# Mutants of an antibody Fv against a pentapeptide repeat protein

The binder, an antibody Fv, covers a surface of short strands and adjoining loops on a pentapeptide repeat protein from Pseudomonadota. This surface includes acidic side chains, glycine-containing turns and an aromatic patch.

Target sequence: MQVQIDSQTFDRTLPSTTGWEENSFWYCTFTGLNEEGGSIDSAFLSCKFAHCEWYWGLFNMAVFVGVKFTDCTFRGTSFAGCKFVECEFVRCHFTTDNLGGSCSFNDTRWYSCSQSGTRGIEHVFKDAF

Starting Fv: VH: QVQLQESGPGLVKPSETLSLTCTVSGFNITNQQWHWVRQAPGKGLEWLGVIKGPDKALYNTPFTSRLTISVDTSKNQFSLKLSSVTAADTAVYYCARFGSSRFDHWGQGTLVTVSS VL: EIVLTQSPDFQSVTPKEKVTITCRASQSVESKLHWYQQKPDQSPKLLIKHASVLVSGIPSRFSGSGSGTDFTLTINSLEAEDAATYYCQQSRRLLRTFGQGTKLEIK

Structure prediction before any mutation:
């Protein structure tokens, strides 16, 4: 069952009763997450991510509205059917996994997003907008 | 409702290639992570590898030289090929979907016997 | 590689008894440990996710606990249909691994 999680701060881990599925996060802050594999299909509204890393993840139909990503790294991570609305990426890195596999973006839409100091998504912004 | 079904020959000769197909219904195969897991008779579960999208696969270390996992998006299927099989490869083979952090859907499994 | 070691390997149990199965990880998996039930000639079925969260539709007599390296699956008042093999599985690392299994049989 989907749960609305409001105004929480998560440092390095999510609680065992919270996962990336069946949730929506509103005004939450995520700091220092280090995730390996798995799928993320939550909605994120007015959230902040700082110093987070996803290795070989899958963002599947995830929705990001007004979300700021700062100093985050995505390694060999796939975005499928995602929507980014008025999101900002600051000093983020979209780079390869240990086997040289790049991040991928399929059916992912970008609306009024911005970036500064971010590497690995220049082509996506140019081609998608 | 996602459903997975394994298919392929139940008998394979030593040194040949084991080839199985998993047919997925109720979900688009290109938007998830798809795994193969096997279970030798009387033994526990062994993870073989995963494919994410049509071109990103990762294999368990003992199988990196013999295992290929691939996707056919037009048929909504993913496949396993394991070359140079021996009797040690006799097992029930399962295809499975990996959700956010665990296996949430499994096929029924198919027994493959490696025998002369 | 994270090795998961279950205990016991086998247990013969009487209905209505409480059953405890343990899983120990060779290094911390945080709360990224999941429990599956496998009945003869069936595929595995997820019971507990994230160490302690009961999956929808699973009877409340099942519970899970632990974090880090030591985890427990408990069946509180065993029923006959609970005779099965139980596996833990970690998702902390991309290389997924399973425990060797614990088989429960009815006396």
């Amino acid at each position: 069952m989907q749960v609305q999680i409001d105004s929480q701060t998560f440092d390095r881990t999510l609680p065992s009763t919270t996962g990336w599925e069946e949730n929506s996060f509103w005004y939450c802050t995520f700091t220092g997450l280090n995730e390996e594999g798995g799928s993320i299909d939550s909605a994120f509204l007015s959230c902040k991510f700082a110093h987070c890393e996803w290795y070989w993840g899958l963002f599947n139909m995830a929705v990001f509205v007004g979300v700021k990503f700062t100093d985050c790294t995505f390694r060999g991570t796939s975005f499928a059917g995602c929507k980014f609305v008025e999101c900002e990426f600051v000093r983020c890195h979209f780079t390869t996994d240990n086997l040289g596999g790049s991040c991928s973006f399929n059916d992912t839409r970008w609306y009024s997003c911005s970036q500064s100091g971010t590497r690995g998504i220049e082509h996506v912004f140019k081609d998608a907008f | 409702q996602v459903q997975l079904q394994e298919s392929g020959p139940g008998l394979v000769k030593p040194s040949e290639t084991l080839s199985l197909t998993c047919t997925v219904s109720g979900f688009n195969i290109t938007n998830q992570q798809w795994h193969w897991v096997r279970q030798a008779p009387g033994k526990g579960l062994e993870w073989l590898g995963v494919i994410k999208g049509p071109d990103k696969a990762l294999y368990n270390t003992p199988f990196t030289s013999r295992l290929t996992i691939s996707v056919d998006t037009s048929k909504n299927q993913f496949s396993l090929k394991l070359s140079s099989v021996t009797a040690a490869d006799t097992a029930v083979y399962y295809c499975a979907r990996f959700g956010s952090s665990r296996f949430d859907h499994w096929g029924q499994g198919t027994l493959v016997t490696v025998s002369s | 590689e994270i090795v998961l070691t279950q205990s016991p390997d086998f247990q013969s149990v009487t209905p209505k008894e409480k059953v405890t199965i343990t899983c120990r990880a060779s290094q911390s998996v945080e709360s990224k440990l999941h429990w599956y039930q496998q009945k003869p000639d069936q595929s595995p079925k997820l019971l507990i996710k994230h160490a302690s969260v009961l999956v929808s539709g699973i009877p409340s007599r099942f519970s899970g606990s632990g974090s880090g390296t030591d985890f427990t699956l408990t069946i509180n008042s065993l029923e006959a249909e609970d005779a099965a093999t139980y596996y833990c599985q970690q998702s902390r690392r991309l290389l997924r691994t399973f425990g060797q299994g614990t088989k429960l049989e009815i006396k």

All structures and binding outcomes are computer predictions, and none is measured. Residues are numbered sequentially along each chain, without an antibody numbering scheme. Each mutant is made from, and compared with, the baseline, meaning the best design so far.

## 1. Light Ser52Tyr

One would expect the light Ser52Tyr mutant to bind about as tightly as the starting design. In CDR-L2, serine only grazes target Ser16, whereas tyrosine packs against it, and heavy Ser100 gains contact with target Trp20. The added packing brings no evident benefit, and the mutation is not kept.

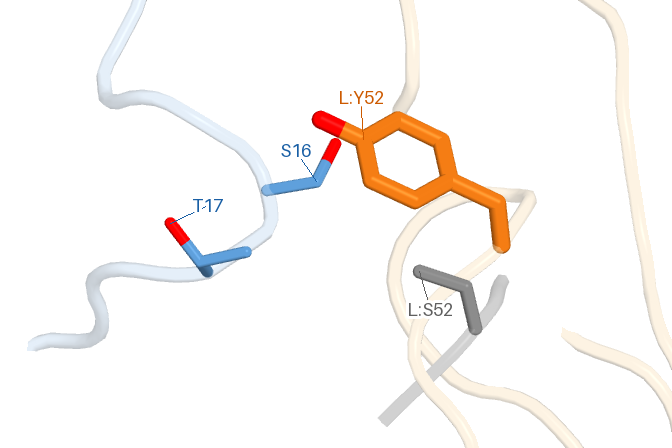
Light Ser52Tyr beside target Ser16 and Thr17, with the old side chain gray, the new one orange and target residues blue. Throughout, dashed lines are the polar contacts of just the one model drawn; the text follows the consensus of the predictions, so the two can differ.

## 2. Light Leu94Lys

With light Leu94Lys in place, predicted binding falls sharply. This CDR-L3 leucine lies against target Glu36, Tyr55 and Trp56, and its backbone hydrogen-bonds to Glu36. The mutant cannot be placed reliably on the target, plausibly because a charged side chain is costly to bury against aromatic rings. Leucine stays.

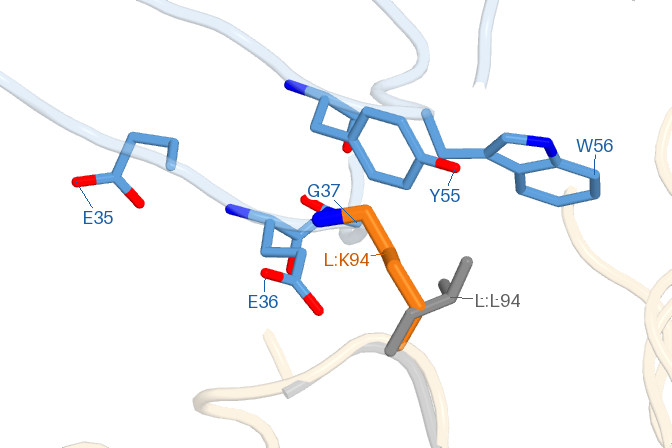
Light Leu94Lys, laid onto the earlier design's pose, with target Glu35, Glu36, Gly37, Tyr55 and Trp56.

## 3. Light Arg96His

Light Arg96His yields a binder predicted to be roughly equivalent to the baseline. The CDR-L3 arginine only brushes target Glu36, Gly37 and Gly38, and histidine holds no steady contact, so little appears to be lost. Elsewhere, light Glu30 gains a hydrogen bond to target Thr13, as does light Arg92 to the backbone of target Asn34. The baseline is unchanged.

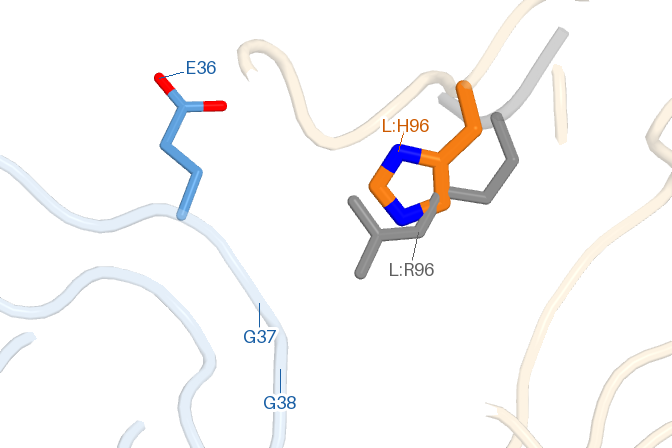
Light Arg96His with target Glu36, Gly37 and Gly38.

## 4. Heavy Phe98Leu/Gly99Arg and light Ser91Gly

With heavy Phe98Leu/Gly99Arg and light Ser91Gly, the target is predicted to be engaged better than by the baseline. In CDR-H3, Gly99 makes a backbone hydrogen bond with target Ser39. Arginine instead packs against target Glu21 and Glu22 and forms salt bridges with Glu22 and Asp41. Heavy Leu98 preserves the contact with target Gly38, and light position 91 remains marginal to target Glu36.

Nearby, light Arg92 and Arg93 gain contacts with target Asn34 and Glu36, respectively, while heavy Ser100 loses its packing against target Glu21. Placing a positive charge among acidic residues is the likeliest source of the gain, although no mutant isolates it. All three mutations are carried forward.

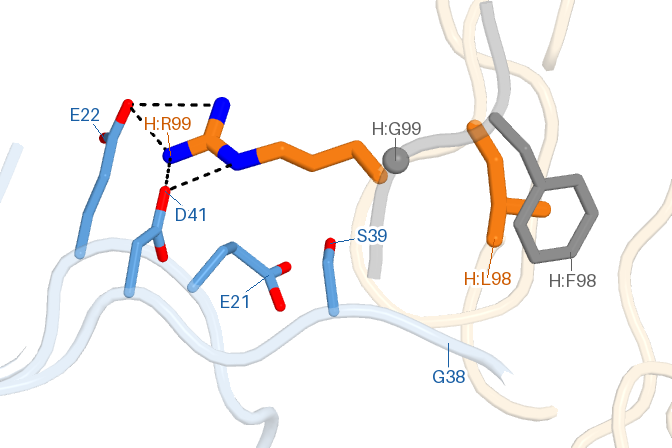
Heavy Phe98Leu/Gly99Arg with target Glu21, Glu22, Gly38, Ser39 and Asp41.

## 5. Heavy Gln32Ile/Ala57Phe/Arg99Asn

One would expect heavy Gln32Ile/Ala57Phe/Arg99Asn to bind far more weakly than the baseline. No dependable complex emerges. In the baseline, heavy Gln32 only skims target Leu58 and Asn60, and heavy Ala57 skims target Trp56. A short, neutral asparagine cannot replace the salt bridges of heavy Arg99, which may explain the drop, though the new hydrophobic residues could also disturb their loops. The mutant is discarded.

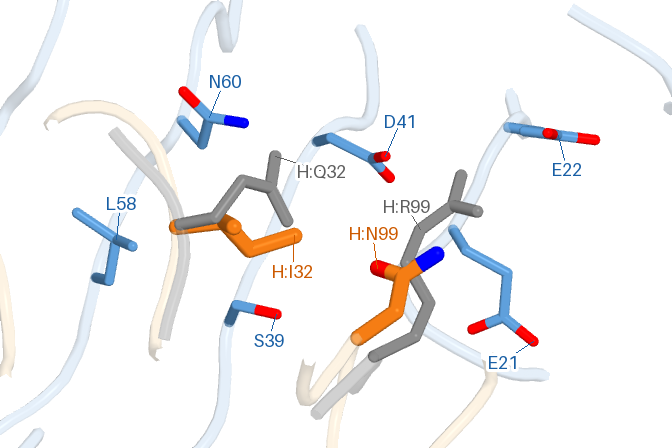
Heavy Gln32Ile/Arg99Asn with target Glu21, Glu22, Ser39, Asp41, Leu58 and Asn60.

## 6. Heavy Thr30Leu

With heavy Thr30Leu in place, predicted binding rises. The CDR-H1 threonine has no stable target contact, and leucine only just reaches target Ala80. Heavy Gln33 and light Arg96 gain hydrogen bonds to the backbone of target Gly37. Leucine's own contact does not explain the improvement, which may reflect a subtle shift in how the loops sit. The mutation joins the baseline.

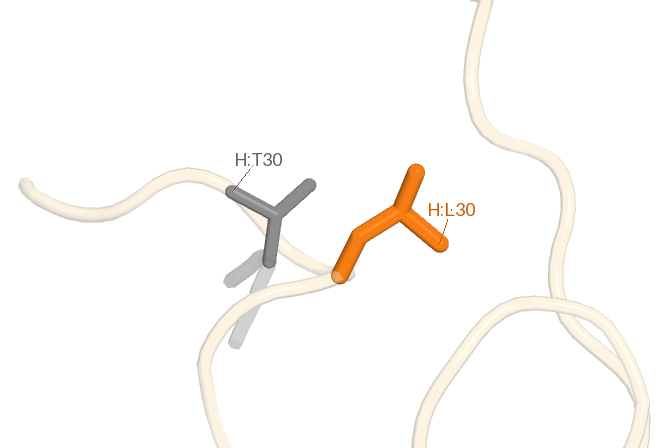
Heavy Thr30Leu, with no target residue close enough to be drawn.

## 7. Heavy Gln33Leu/Lys52Leu and light Arg93Tyr

Heavy Gln33Leu/Lys52Leu with light Arg93Tyr is predicted to yield a much looser binder. In the baseline, heavy Gln33 hydrogen-bonds to the target backbone at Gly37 and Gly38. Heavy Lys52, in CDR-H2, does so at target Gly57 and Gly76, and also contacts Trp56 and Ser78. Light Arg93 forms a salt bridge with target Glu36.

Leucine side chains cannot form hydrogen bonds and tyrosine lacks a positive charge, so any of the mutations could contribute. The mutant's binding mode is uncertain, and it is not kept.

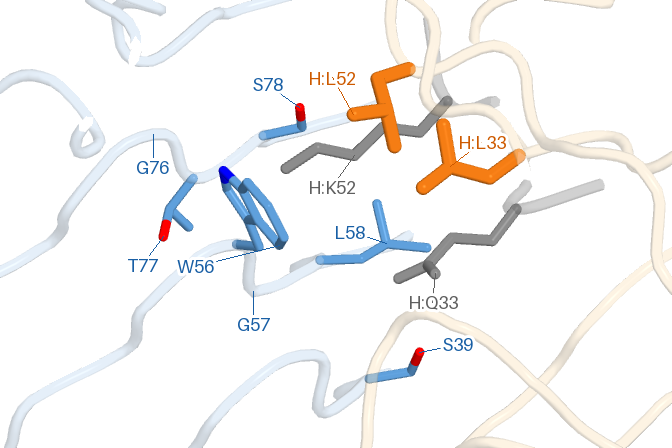
Heavy Gln33Leu/Lys52Leu with target Ser39, Trp56, Gly57, Leu58, Gly76, Thr77 and Ser78.

## 8. Heavy Leu58Tyr/Arg102Leu and light Leu94Phe

With heavy Leu58Tyr/Arg102Leu and light Leu94Phe, modelled engagement of the target is far worse than for the baseline. Heavy Tyr58 keeps the packing against target Trp56, reaches target Leu99 and hydrogen-bonds to target Asp97. Heavy Leu102, however, gives up the salt bridge to target Glu21. Light Phe94 retains its backbone hydrogen bond and rests against target Gly37 and Trp56, but no longer against Glu36 or Tyr55. These losses may outweigh the gains, and the baseline stands.

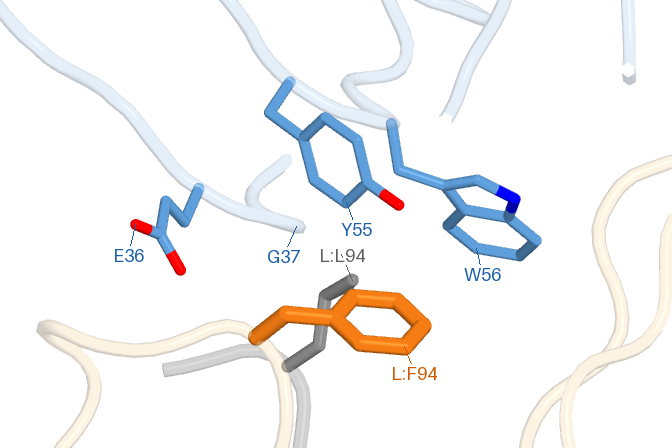
Light Leu94Phe with target Glu36, Gly37, Tyr55 and Trp56.

## 9. Heavy Gln33Arg/Arg99Ser and light Arg96Tyr

One would expect heavy Gln33Arg/Arg99Ser with light Arg96Tyr to bind much more weakly than the baseline. The mutant has no well-defined position on the target. Serine cannot form the salt bridges of heavy Arg99, and the other mutations replace residues that hydrogen-bond to the target backbone at Gly37. Arginine may also be too long for heavy position 33. These effects cannot be separated, and none of the mutations is retained.

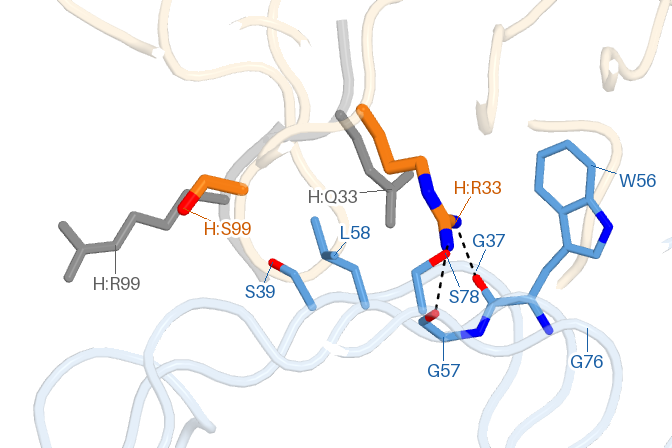
Heavy Gln33Arg/Arg99Ser with target Gly37, Ser39, Trp56, Gly57, Leu58, Gly76 and Ser78.

## 10. Heavy Leu58Ile and light Arg92Asn/Arg96Asn

With heavy Leu58Ile and light Arg92Asn/Arg96Asn in place, computed binding falls. Isoleucine meets target Trp56 as leucine does. In CDR-L3, the shorter asparagines lose the arginines' hydrogen bonds to the target backbone at Asn34 and Gly37, and heavy Gln33 also loses its bond to target Gly37. The light mutations therefore seem the more probable cause. The set is dropped.

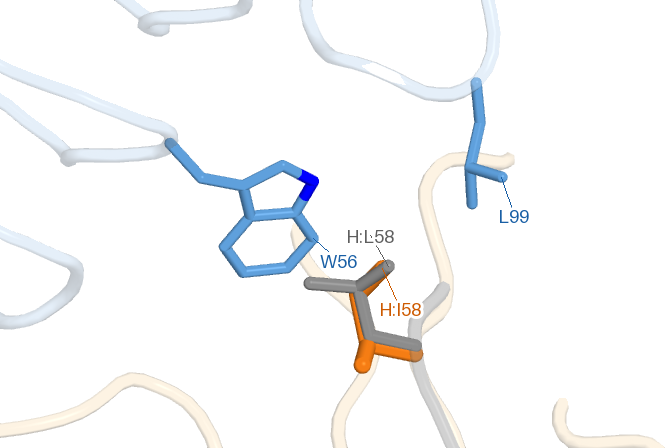
Heavy Leu58Ile with target Trp56 and Leu99.

## 11. Heavy Lys52Asp/Lys56Leu and light Glu30Gln

Heavy Lys52Asp/Lys56Leu with light Glu30Gln yields a far looser binder in the prediction, with no trustworthy bound structure. In the baseline, heavy Lys56 hydrogen-bonds to the backbone of target Ser102, and light Glu30 lies against target Thr13. Aspartate at heavy position 52 is short and negative, so it probably suits the backbone carbonyls of target Gly57 and Gly76 poorly, although the other mutations may contribute. The baseline is retained.

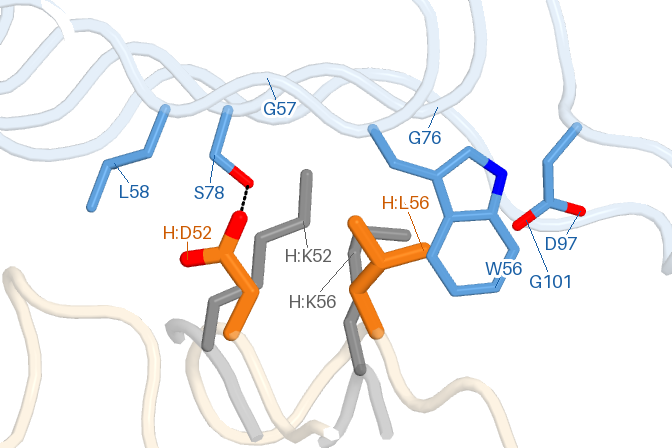
Heavy Lys52Asp/Lys56Leu with target Trp56, Gly57, Leu58, Gly76, Ser78, Asp97 and Gly101.

## 12. Heavy Leu58Ile/Arg102Tyr and light Ser31Arg

With heavy Leu58Ile/Arg102Tyr and light Ser31Arg, the target is expected to be engaged better than by the baseline. Heavy Ile58 maintains contact with target Trp56. Heavy Tyr102 replaces the salt bridge to target Glu21 with hydrogen bonding and packing, and heavy Ser100 gains similar contacts with Glu21 while losing a backbone bond to target Ser39. In CDR-L1, Arg31 hydrogen-bonds to the backbone of target Ser16, a residue that serine only packs against.

A closer fit around target Glu21 and the bond to Ser16 may both help. All three mutations enter the baseline.

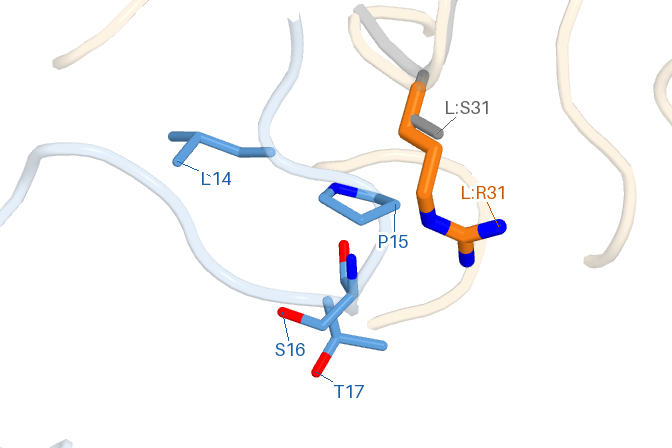
Light Ser31Arg with target Leu14, Pro15, Ser16 and Thr17.

## 13. Heavy Asn31Met/Gln33Thr/Arg99Lys

One would expect heavy Asn31Met/Gln33Thr/Arg99Lys to bind about as tightly as the baseline. Heavy Met31 keeps its backbone bond to target Asn60 and adds packing against target Met61, Ala80 and Gly81. Heavy Thr33 still touches target Leu58 but loses the hydrogen bonds to Gly37, Gly38 and Ser39. Heavy Lys99 keeps the salt bridge to target Glu22 but not to Asp41. New nonpolar contact may offset the polar losses, and the mutant is not adopted.

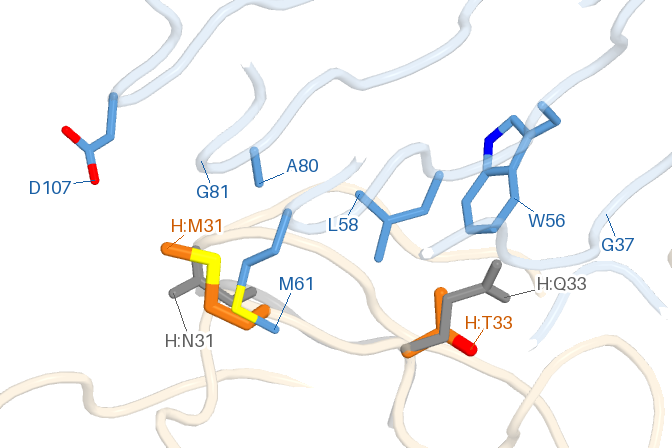
Heavy Asn31Met/Gln33Thr with target Gly37, Trp56, Leu58, Met61, Ala80, Gly81 and Asp107.

## 14. Heavy Lys52Ser/Lys56Tyr and light His50Asn

With heavy Lys52Ser/Lys56Tyr and light His50Asn in place, predicted binding drops steeply. The mutant's contacts cannot be assigned with confidence. Heavy Lys56 is peripheral in this baseline, whereas light His50 lies against target Gly19 and Glu21 and hydrogen-bonds to the latter. Losing this histidine may matter, as may serine's short reach in place of heavy Lys52. The mutations are not kept.

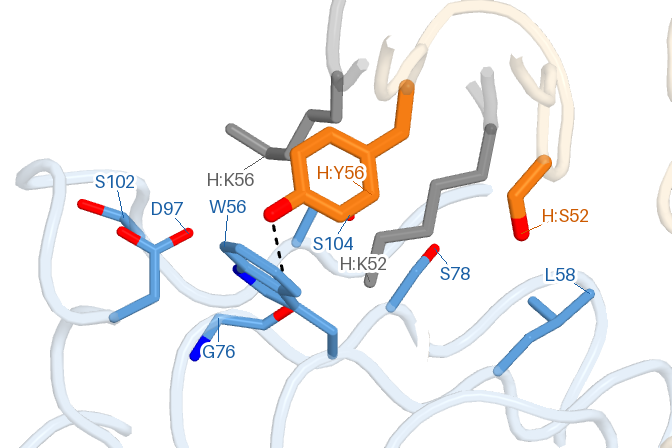
Heavy Lys52Ser/Lys56Tyr with target Trp56, Leu58, Gly76, Ser78, Asp97, Ser102 and Ser104.

## Final design and target preferences

Mutant 12 is the best design overall and is predicted to bind far better than the start, with a confidently modelled interface. It carries heavy Thr30Leu/Leu58Ile/Phe98Leu/Gly99Arg/Arg102Tyr and light Ser31Arg/Ser91Gly.

Final Fv: VH: QVQLQESGPGLVKPSETLSLTCTVSGFNILNQQWHWVRQAPGKGLEWLGVIKGPDKAIYNTPFTSRLTISVDTSKNQFSLKLSSVTAADTAVYYCARLRSSYFDHWGQGTLVTVSS VL: EIVLTQSPDFQSVTPKEKVTITCRASQSVERKLHWYQQKPDQSPKLLIKHASVLVSGIPSRFSGSGSGTDFTLTINSLEAEDAATYYCQQGRRLLRTFGQGTKLEIK

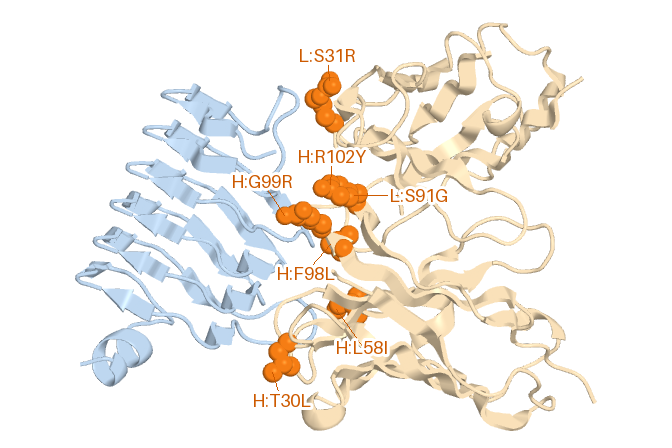
The final complex, with the target pale blue, the binder pale orange and side chains that differ from the start as orange spheres.

The predictions favor positive or hydrogen-bonding side chains facing the target's acidic residues. Heavy position 99 suits arginine, with lysine tolerated in one combination. Heavy Tyr102 and Ser100 and light Lys49 and His50 surround target Glu21, while light Lys32 and Arg93 pair with target Glu35 and Glu36. The exposed target backbone appears to favor long hydrogen-bond donors, notably heavy Lys52, supported by heavy Gln33 and light Arg92 and Arg96, although Gln33 and Arg96 are replaceable in some settings. Target Trp56 suits aliphatic partners: light Leu94, heavy Val50, and leucine or isoleucine at heavy position 58. Leucine is also favored at heavy position 30, perhaps indirectly.

The clearest change to avoid is lysine at light position 94. On the evidence of combined mutations only, the predictions also disfavor replacing heavy Lys52, placing a short neutral residue at heavy position 99, and shortening light Arg92 and Arg96 together.